The starting design is an 80-residue minibinder that rests two of its helices against a largely helical target, the MftR C-terminal domain-containing protein from Mycolicibacterium.

Target sequence: MEPVLALSVQRFLKLASEWPAELSLAEHMAVYTAAHPLTDQELADEISALRIATLSVSEPALRTAYLMVHDEMERGFIPVLAARLRLPEDDLTVRLSAAAVTAAFRVVDEDVGRRAILEKEKVTQQEALALVDRAIRDATNGRLGGPVPS

Starting design: MDPFEELEEFAEEFGFPVDTENLTIETLLDVLRKFNEKMRELLEEAEGDDEKEIEIERKMRAFAYVFFDVLAELLREEAQ

This is the structural model for those sequences.
Amino acid sequence: MEPVLALSVQRFLKLASEWPAELSLAEHMAVYTAAHPLTDQELADEISALRIATLSVSEPALRTAYLMVHDEMERGFIPVLAARLRLPEDDLTVRLSAAAVTAAFRVVDEDVGRRAILEKEKVTQQEALALVDRAIRDATNGRLGGPVPS
Amino acid sequence: MDPFEELEEFAEEFGFPVDTENLTIETLLDVLRKFNEKMRELLEEAEGDDEKEIEIERKMRAFAYVFFDVLAELLREEAQ
């Protein structure tokens, strides 16, 4: 049985592997999550991941391990981006895009975690996806924020 | 596999105590601090030996997944 965070990485990479050419990543995530609602266990896992992200901001010992998991996600995303952009996996653009997407998810998770867990605010999935979409568009100069260029 | 059992295996391998039956988030963080200190020591001893450094990094990554599984379970129990 896979660890909870490894399963979250694998869940993201599966979603990414099904990413259609006509959608931005954020659009795909919105459609995918609407079509595949989380089970109670999956929801509990996502809430636990959000609490872990929040805790990692204030615990230096945890921060290192947390970032190692995100490094694994980034490396796994590279083949998906290389195929989508029609570039080699070692291309700087591919590597920068993978880093930008992963960092956007991490920072949004940390912000949502602080707001929802520590400050008891309601943060909707739609709001979180909009933050990710904007961060990805800004970091990739729009390259991943829309349909695949021809 | 049971992540508490896997944590005990790491504790035995690297020689730090863990009481998985009375584990709290605070004591689990202590385990992580001891593991990180041990890994830092091993990396210093392995300086210049690429094969040893790679193996130590593998252990750190494996531990991170086990640690987060245990942490996630403790957080679920706290929410109940």

The binder's second helix lays L29, L32, R33 and N36 along target residues E59, A61 and L62. Its third helix runs from M60 and R61, beside target M68, through Y65, F68 and L71, on mostly nonpolar surface, to R76 and E78, which form salt bridges with target D45 and R51. All structures and binding outcomes here come from computation, not measurement. Each step makes replacements in the parent sequence, the best design up to that point, and is judged against it.

The first step, Y65I in the binder, is predicted to give a poorer binder than the parent sequence. Y65 lies against target P3, L5, A6, V69 and E72, and hydrogen-bonds to E72. The variant cannot be placed with confidence, but a short, branched isoleucine plausibly covers less of this patch than the ring does. Y65 stays.

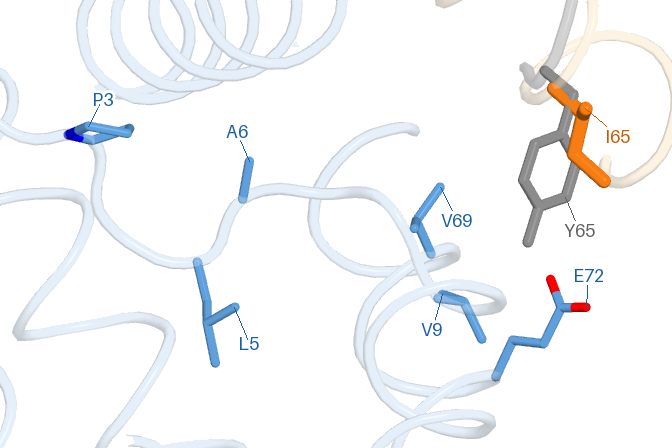
Binder Y65I near target P3, L5, A6, V9, V69 and E72, with the old side chain gray, the new one orange and target residues blue. Dashes in these pictures mark polar contacts in a single prediction; the text goes by what most predictions agree on, which may be fewer bonds.

For the L75V variant, the predicted strength of binding shrinks. Binder L75 rests against target R51 and also makes a backbone hydrogen bond with it. No reliable arrangement emerges for valine, which has less reach and suits a helix less well; either could matter. Leucine is kept.

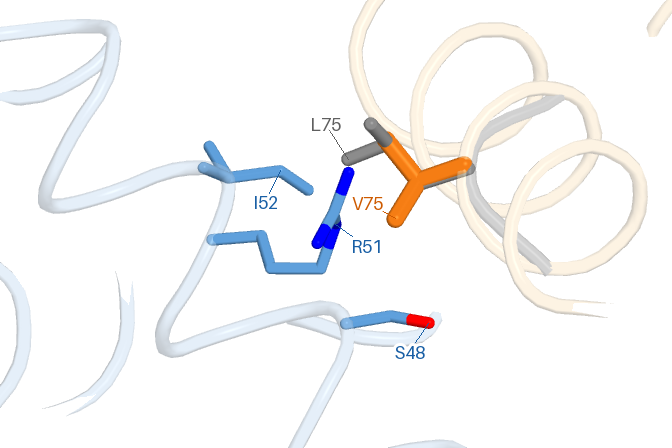
Binder L75V with target S48, R51 and I52.

Predicted affinity for the R61K/A64V/R76K variant goes up. Binder R61 lies on target M68, close to the like charge of R75, whereas K61 forms a salt bridge with target E72. V64 keeps alanine's contact with target A65 and extends to M68, and K76 preserves the bridge to target D45 while adding contact with A44. Elsewhere, binder L75 gains target I52 and Y65 lets go of E72. Better charge pairing and fuller packing may both help, though no single replacement can be credited. This variant becomes the parent sequence.

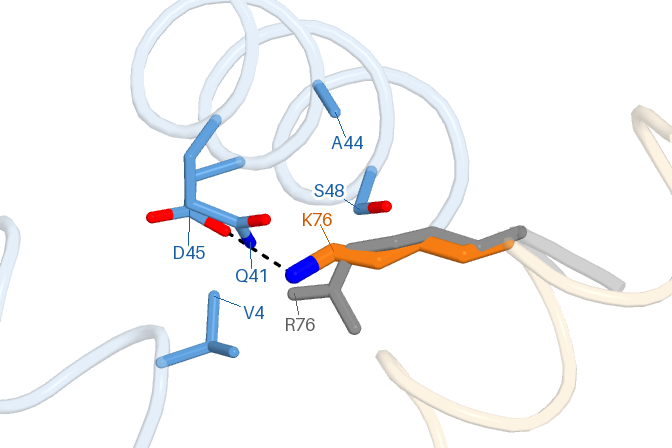
Binder R76K with target V4, Q41, A44, D45 and S48.

Y65M/F67Y/E78R is expected to make a weaker binder than the parent sequence, and its modelled position is uncertain. It removes the ring lying on target P3, A6 and V69, adds a hydroxyl to the ring touching target L62, and puts a positive charge where a glutamate paired with target R51. Any of these could be costly, and none is carried forward.

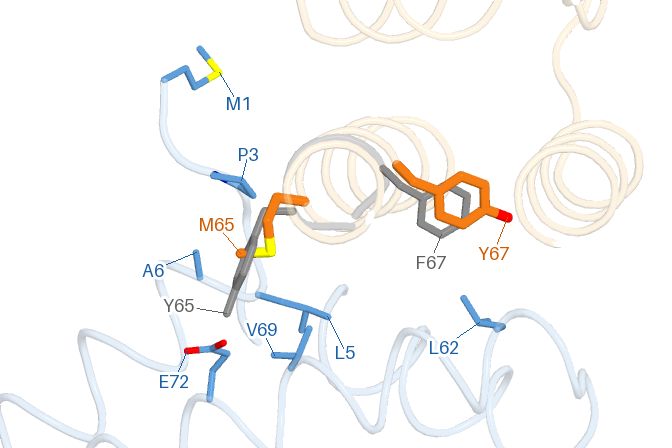
Binder Y65M and F67Y with target M1, P3, L5, A6, L62, V69 and E72.

With L32T, the expected strength of binding shrinks sharply. Binder L32 sits against target A61 and L62, both nonpolar. The variant has no dependable placement, but threonine is shorter and partly polar, so it probably leaves this patch poorly covered. L32 remains.

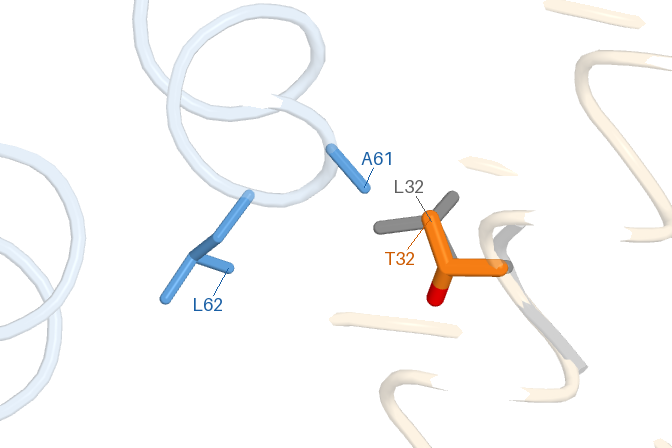
Binder L32T with target A61 and L62.

Predicted affinity for the R33V variant stays about the same. The salt bridge from binder R33 to target E59 disappears, and valine only grazes target A61. The bridge therefore seems dispensable, perhaps because water competes for both charges. With no gain, the parent sequence keeps R33.

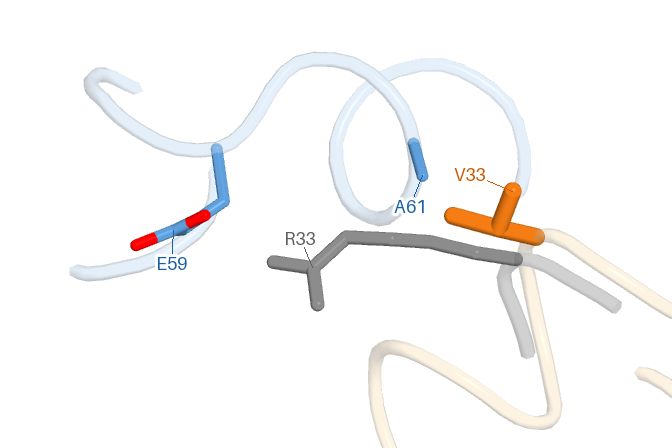
Binder R33V with target E59 and A61.

Y65R in the binder is likely a poorer choice than the parent sequence. Arginine could in principle pair with target E72, but the prediction settles on no clear arrangement. A flexible, charged side chain is probably a poor substitute for a ring on target P3, A6 and V69, and it is not adopted.

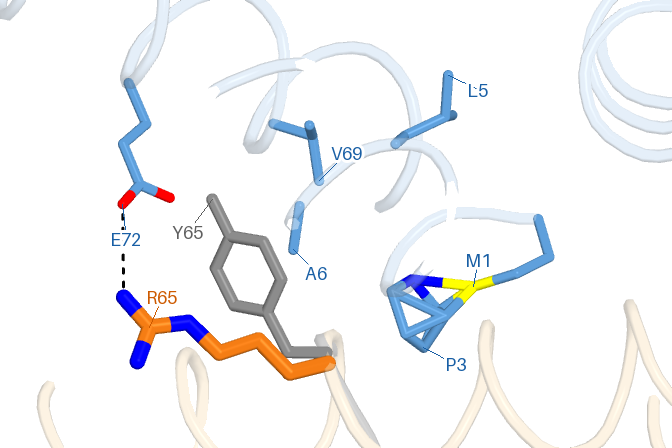
Binder Y65R with target M1, P3, L5, A6, V69 and E72.

For the R33S variant, computed binding weakens. Like valine, serine gives up the bridge to target E59 and only brushes A61, so the missing bridge alone cannot explain the result. Here other contacts also shift: binder L32 gains target A65, Y65 trades A6 for V9 and E72, F68 loses L5, and D69 loses P3. The binder may be seated less well, and R33 is retained.

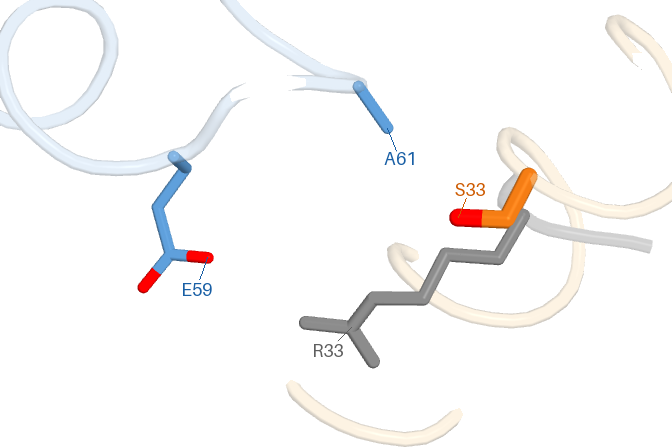
Binder R33S with target E59 and A61.

Predicted affinity for the A72T variant rises. Binder A72 touches target V4, while threonine lies against target S48, and binder D69 loses its hydrogen bond to the backbone of V4. A slightly larger side chain bearing a hydroxyl may fit well beside the small, polar serine, although the contacts do not fully explain the gain. T72 joins the parent sequence.

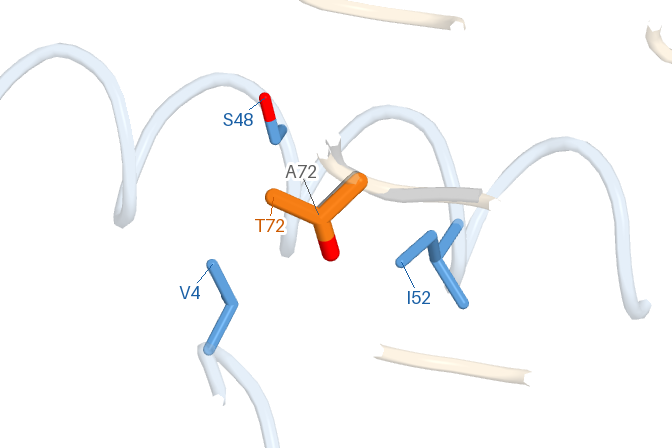
Binder A72T with target V4, S48 and I52.

K61Y gives a binder predicted to be on par with the parent sequence. Lysine's salt bridge to target E72 goes, but tyrosine still lies against E72, adds contact with M68 and hydrogen-bonds to target D71. The new interactions appear to balance the lost one, and K61 stays.

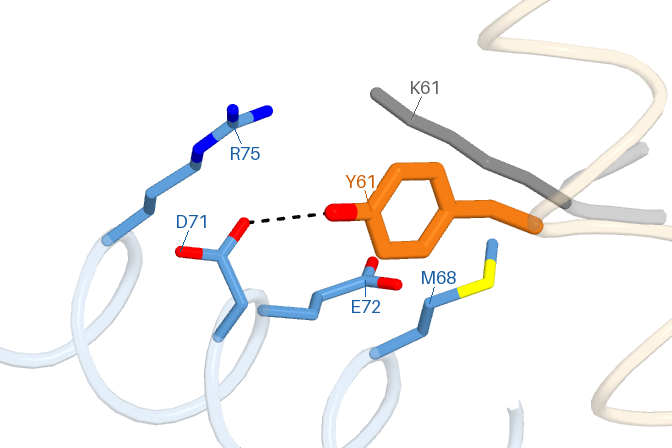
Binder K61Y with target M68, D71, E72 and R75.

For the F68W variant, the predicted strength of binding falls steeply. Binder F68 is nested among target I52, L62, A65, Y66 and V69. Tryptophan yields no trustworthy model of the complex, which suggests that its larger ring system does not fit a pocket that phenylalanine already fills. F68 is kept.

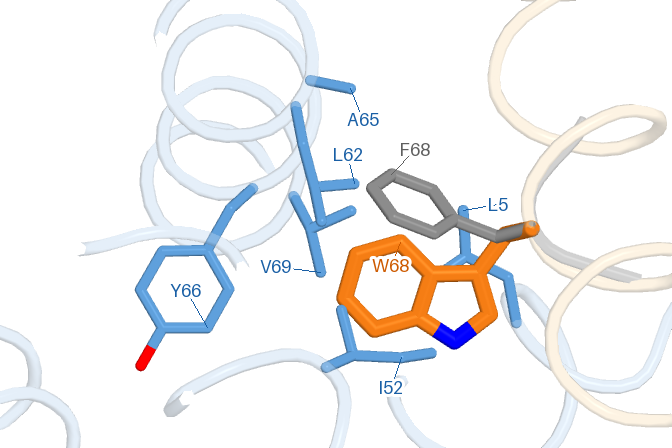
Binder F68W with target L5, I52, L62, A65, Y66 and V69.

Predicted affinity for the L71W variant goes down by a wide margin. Binder L71 touches target I52; tryptophan also reaches L55 and L62, and binder T72 gains a hydrogen bond to target S48. However, binder L75 loses both I52 and its backbone hydrogen bond to R51, K76 loses its bridge to D45, and K61 nears the positive target R75. The bulky ring seems to dislodge the end of the helix, so added local contact comes at a cost to the wider interface. Leucine stays.

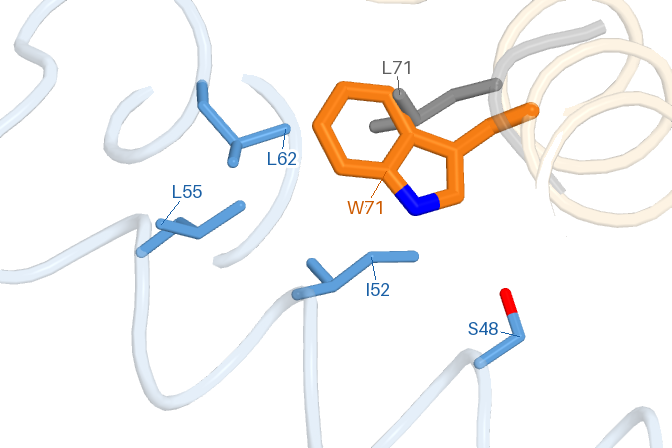
Binder L71W with target S48, I52, L55 and L62.

K61I is expected to produce a poorer binder than the parent sequence. Isoleucine still touches target E72 but cannot form a salt bridge with it. Unlike tyrosine, it offers no polar interaction in exchange, which may explain the difference. The replacement is dropped.

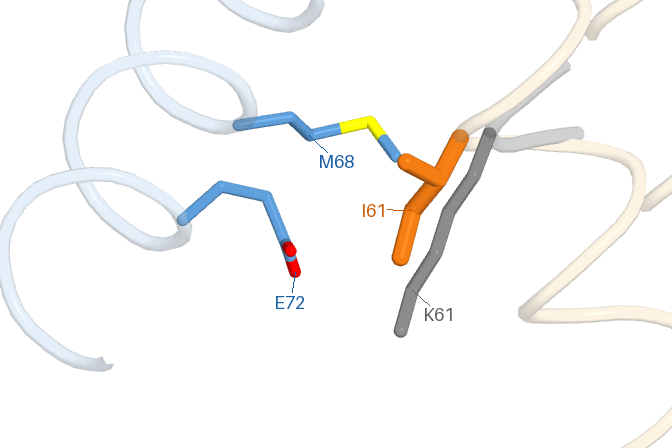
Binder K61I with target M68 and E72.

For the L32M/R33V/T72F variant, expected binding shrinks greatly, and no clear binding position is found. The parent's L32 touches target A61, R33 pairs with E59, and T72 lies against S48. R33V alone was neutral in an earlier parent, so suspicion falls on the flexible methionine or on a bulky ring crowding S48, but this step cannot separate them. The parent sequence is unchanged.

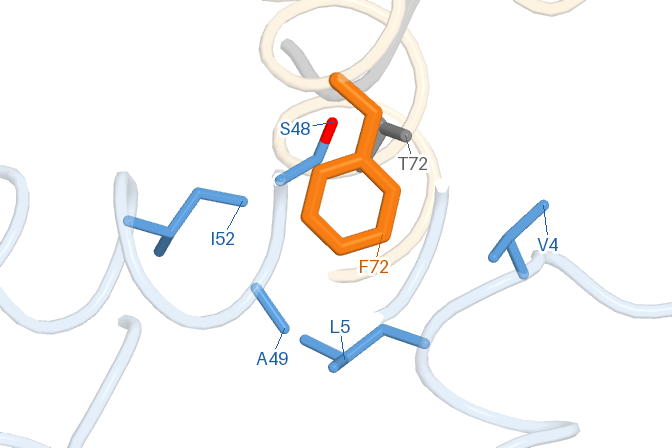
Binder T72F with target V4, L5, S48, A49 and I52.

Predicted affinity for the F68I/D69N/L71F variant drops heavily, again without a reliable placement. Binder D69 has no lasting target contact in the parent, but the other replacements take the ring out of the pocket around target Y66 and V69 and introduce one beside I52. Underfilling one site while crowding its neighbor is a plausible cause, though none of the replacements is tested alone. All are discarded.

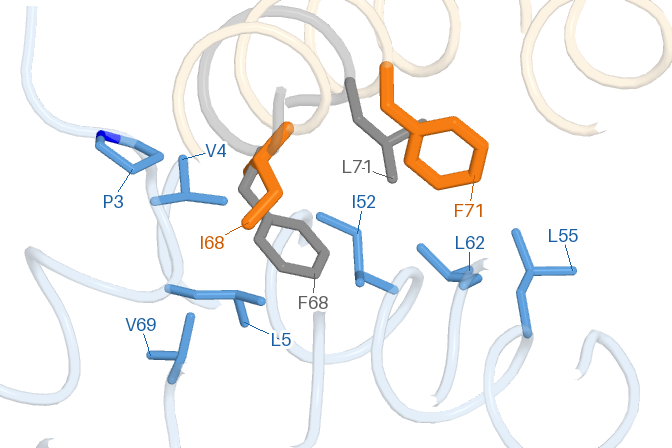
Binder F68I and L71F with target P3, V4, L5, I52, L55, L62 and V69.

With Y65L, the binder is predicted to bind less well than the parent sequence. In this parent, Y65 only skims target V69 and E72, yet leucine holds no consistent contact at all, and binder K61 moves near the like charge of target R75. Even a lightly touching ring may help position the helix. Tyrosine is retained.

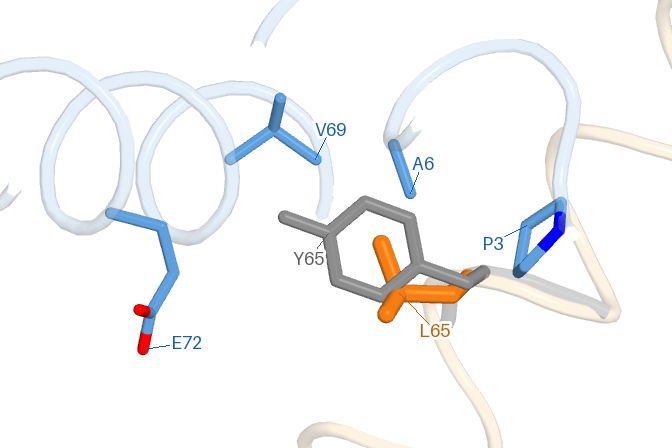
Binder Y65L with target P3, A6, V69 and E72.

For the M60R variant, the predicted strength of binding grows. Binder M60 hardly reaches target M68, whereas arginine settles against it, presumably using the hydrocarbon part of its long side chain. No new salt bridge appears, and the gain comes despite binder K61 lying close to target R75. R60 enters the parent sequence.

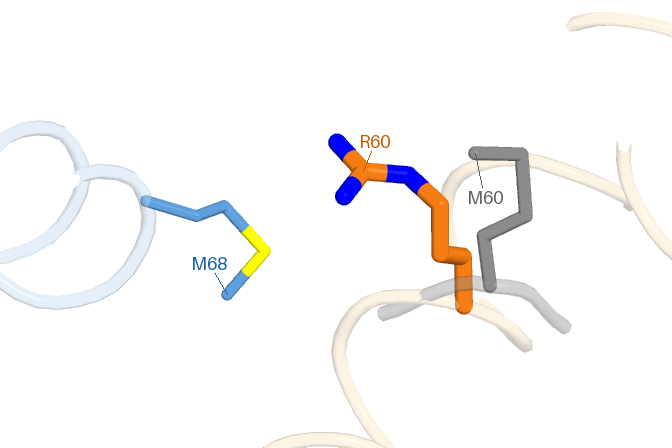
Binder M60R with target M68.

Predicted affinity for the N36F variant goes up. Binder N36, which hydrogen-bonds to the backbone of target A61 in the starting design, makes only a glancing contact with it in this parent. Phenylalanine spreads across target A61, T64 and A65, whose small side chains probably leave room for a ring to bury nonpolar surface. F36 is carried forward.

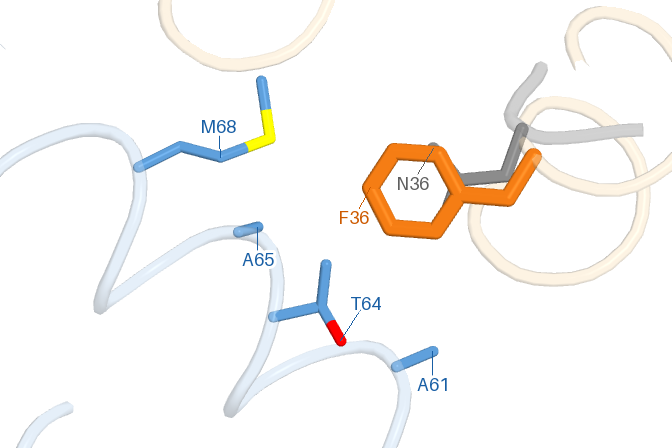
Binder N36F with target A61, T64, A65 and M68.

L71Y is predicted to give a far poorer binder than the parent sequence. Tyrosine keeps leucine's contact with target I52 and adds L62, but binder L29 loses L62 and L75 loses I52. As with tryptophan, a ring here seems to displace its neighbors. L71 stays.

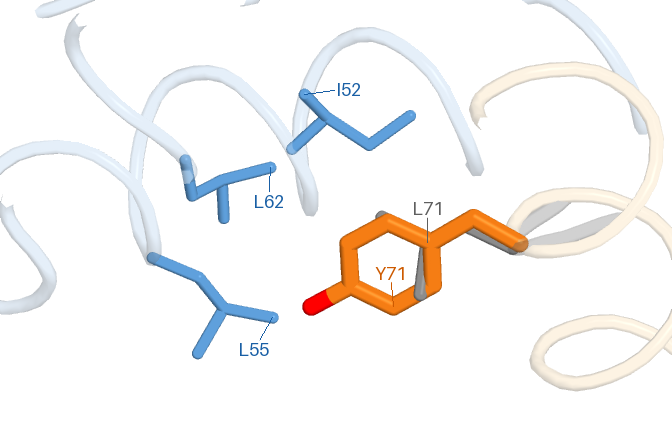
Binder L71Y with target I52, L55 and L62.

The best design overall is N36F/M60R/R61K/A64V/A72T/R76K. It is predicted to bind far better than the starting design, and its interface is modelled with confidence.

Final design: MDPFEELEEFAEEFGFPVDTENLTIETLLDVLRKFFEKMRELLEEAEGDDEKEIEIERKRKAFVYVFFDVLTELLKEEAQ

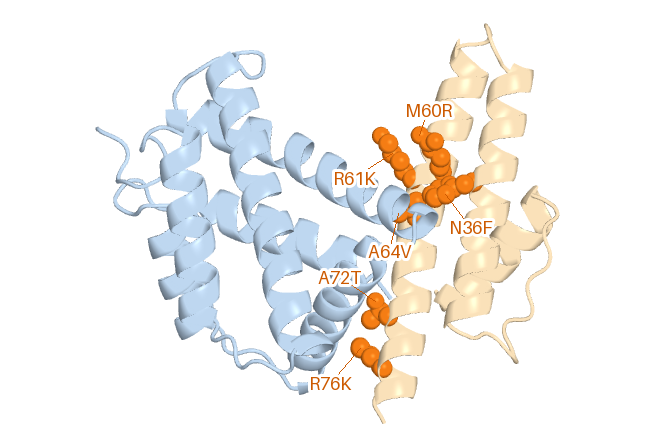
The whole final complex, with the target pale blue, the binder pale orange and the side chains that differ from the start as orange spheres.

For this target, the predictions favor a closely fitted nonpolar center. Binder position 68 suits phenylalanine, among target L5, I52, L62, A65, Y66 and V69. Leucine is preferred at 32, on target A61 and L62, at 71, on I52, and at 75, on R51 and I52. Position 65 favors tyrosine over isoleucine, leucine or arginine. Added bulk pays at 36, where a ring covers target A61, T64 and A65, and modestly at 72, where threonine sits near target V4 and S48, touching V4 in the final model.

Around that center, the predictions favor arginine at binder position 60 against target M68, and lysine or tyrosine at 61 to make a polar interaction with target E72 or D71. V64, on target A65 and M68, and K76, paired with D45, are supported only as a group with K61. E78 keeps its bridge to target R51, while position 33 can trade its bridge to E59 for valine, though serine fares worse. The computed outcomes argue against tryptophan at 68, aromatic rings at 71, shorter branched side chains at 32 and 75, and isoleucine at 61, and against gaining contact at one position by unseating its neighbors.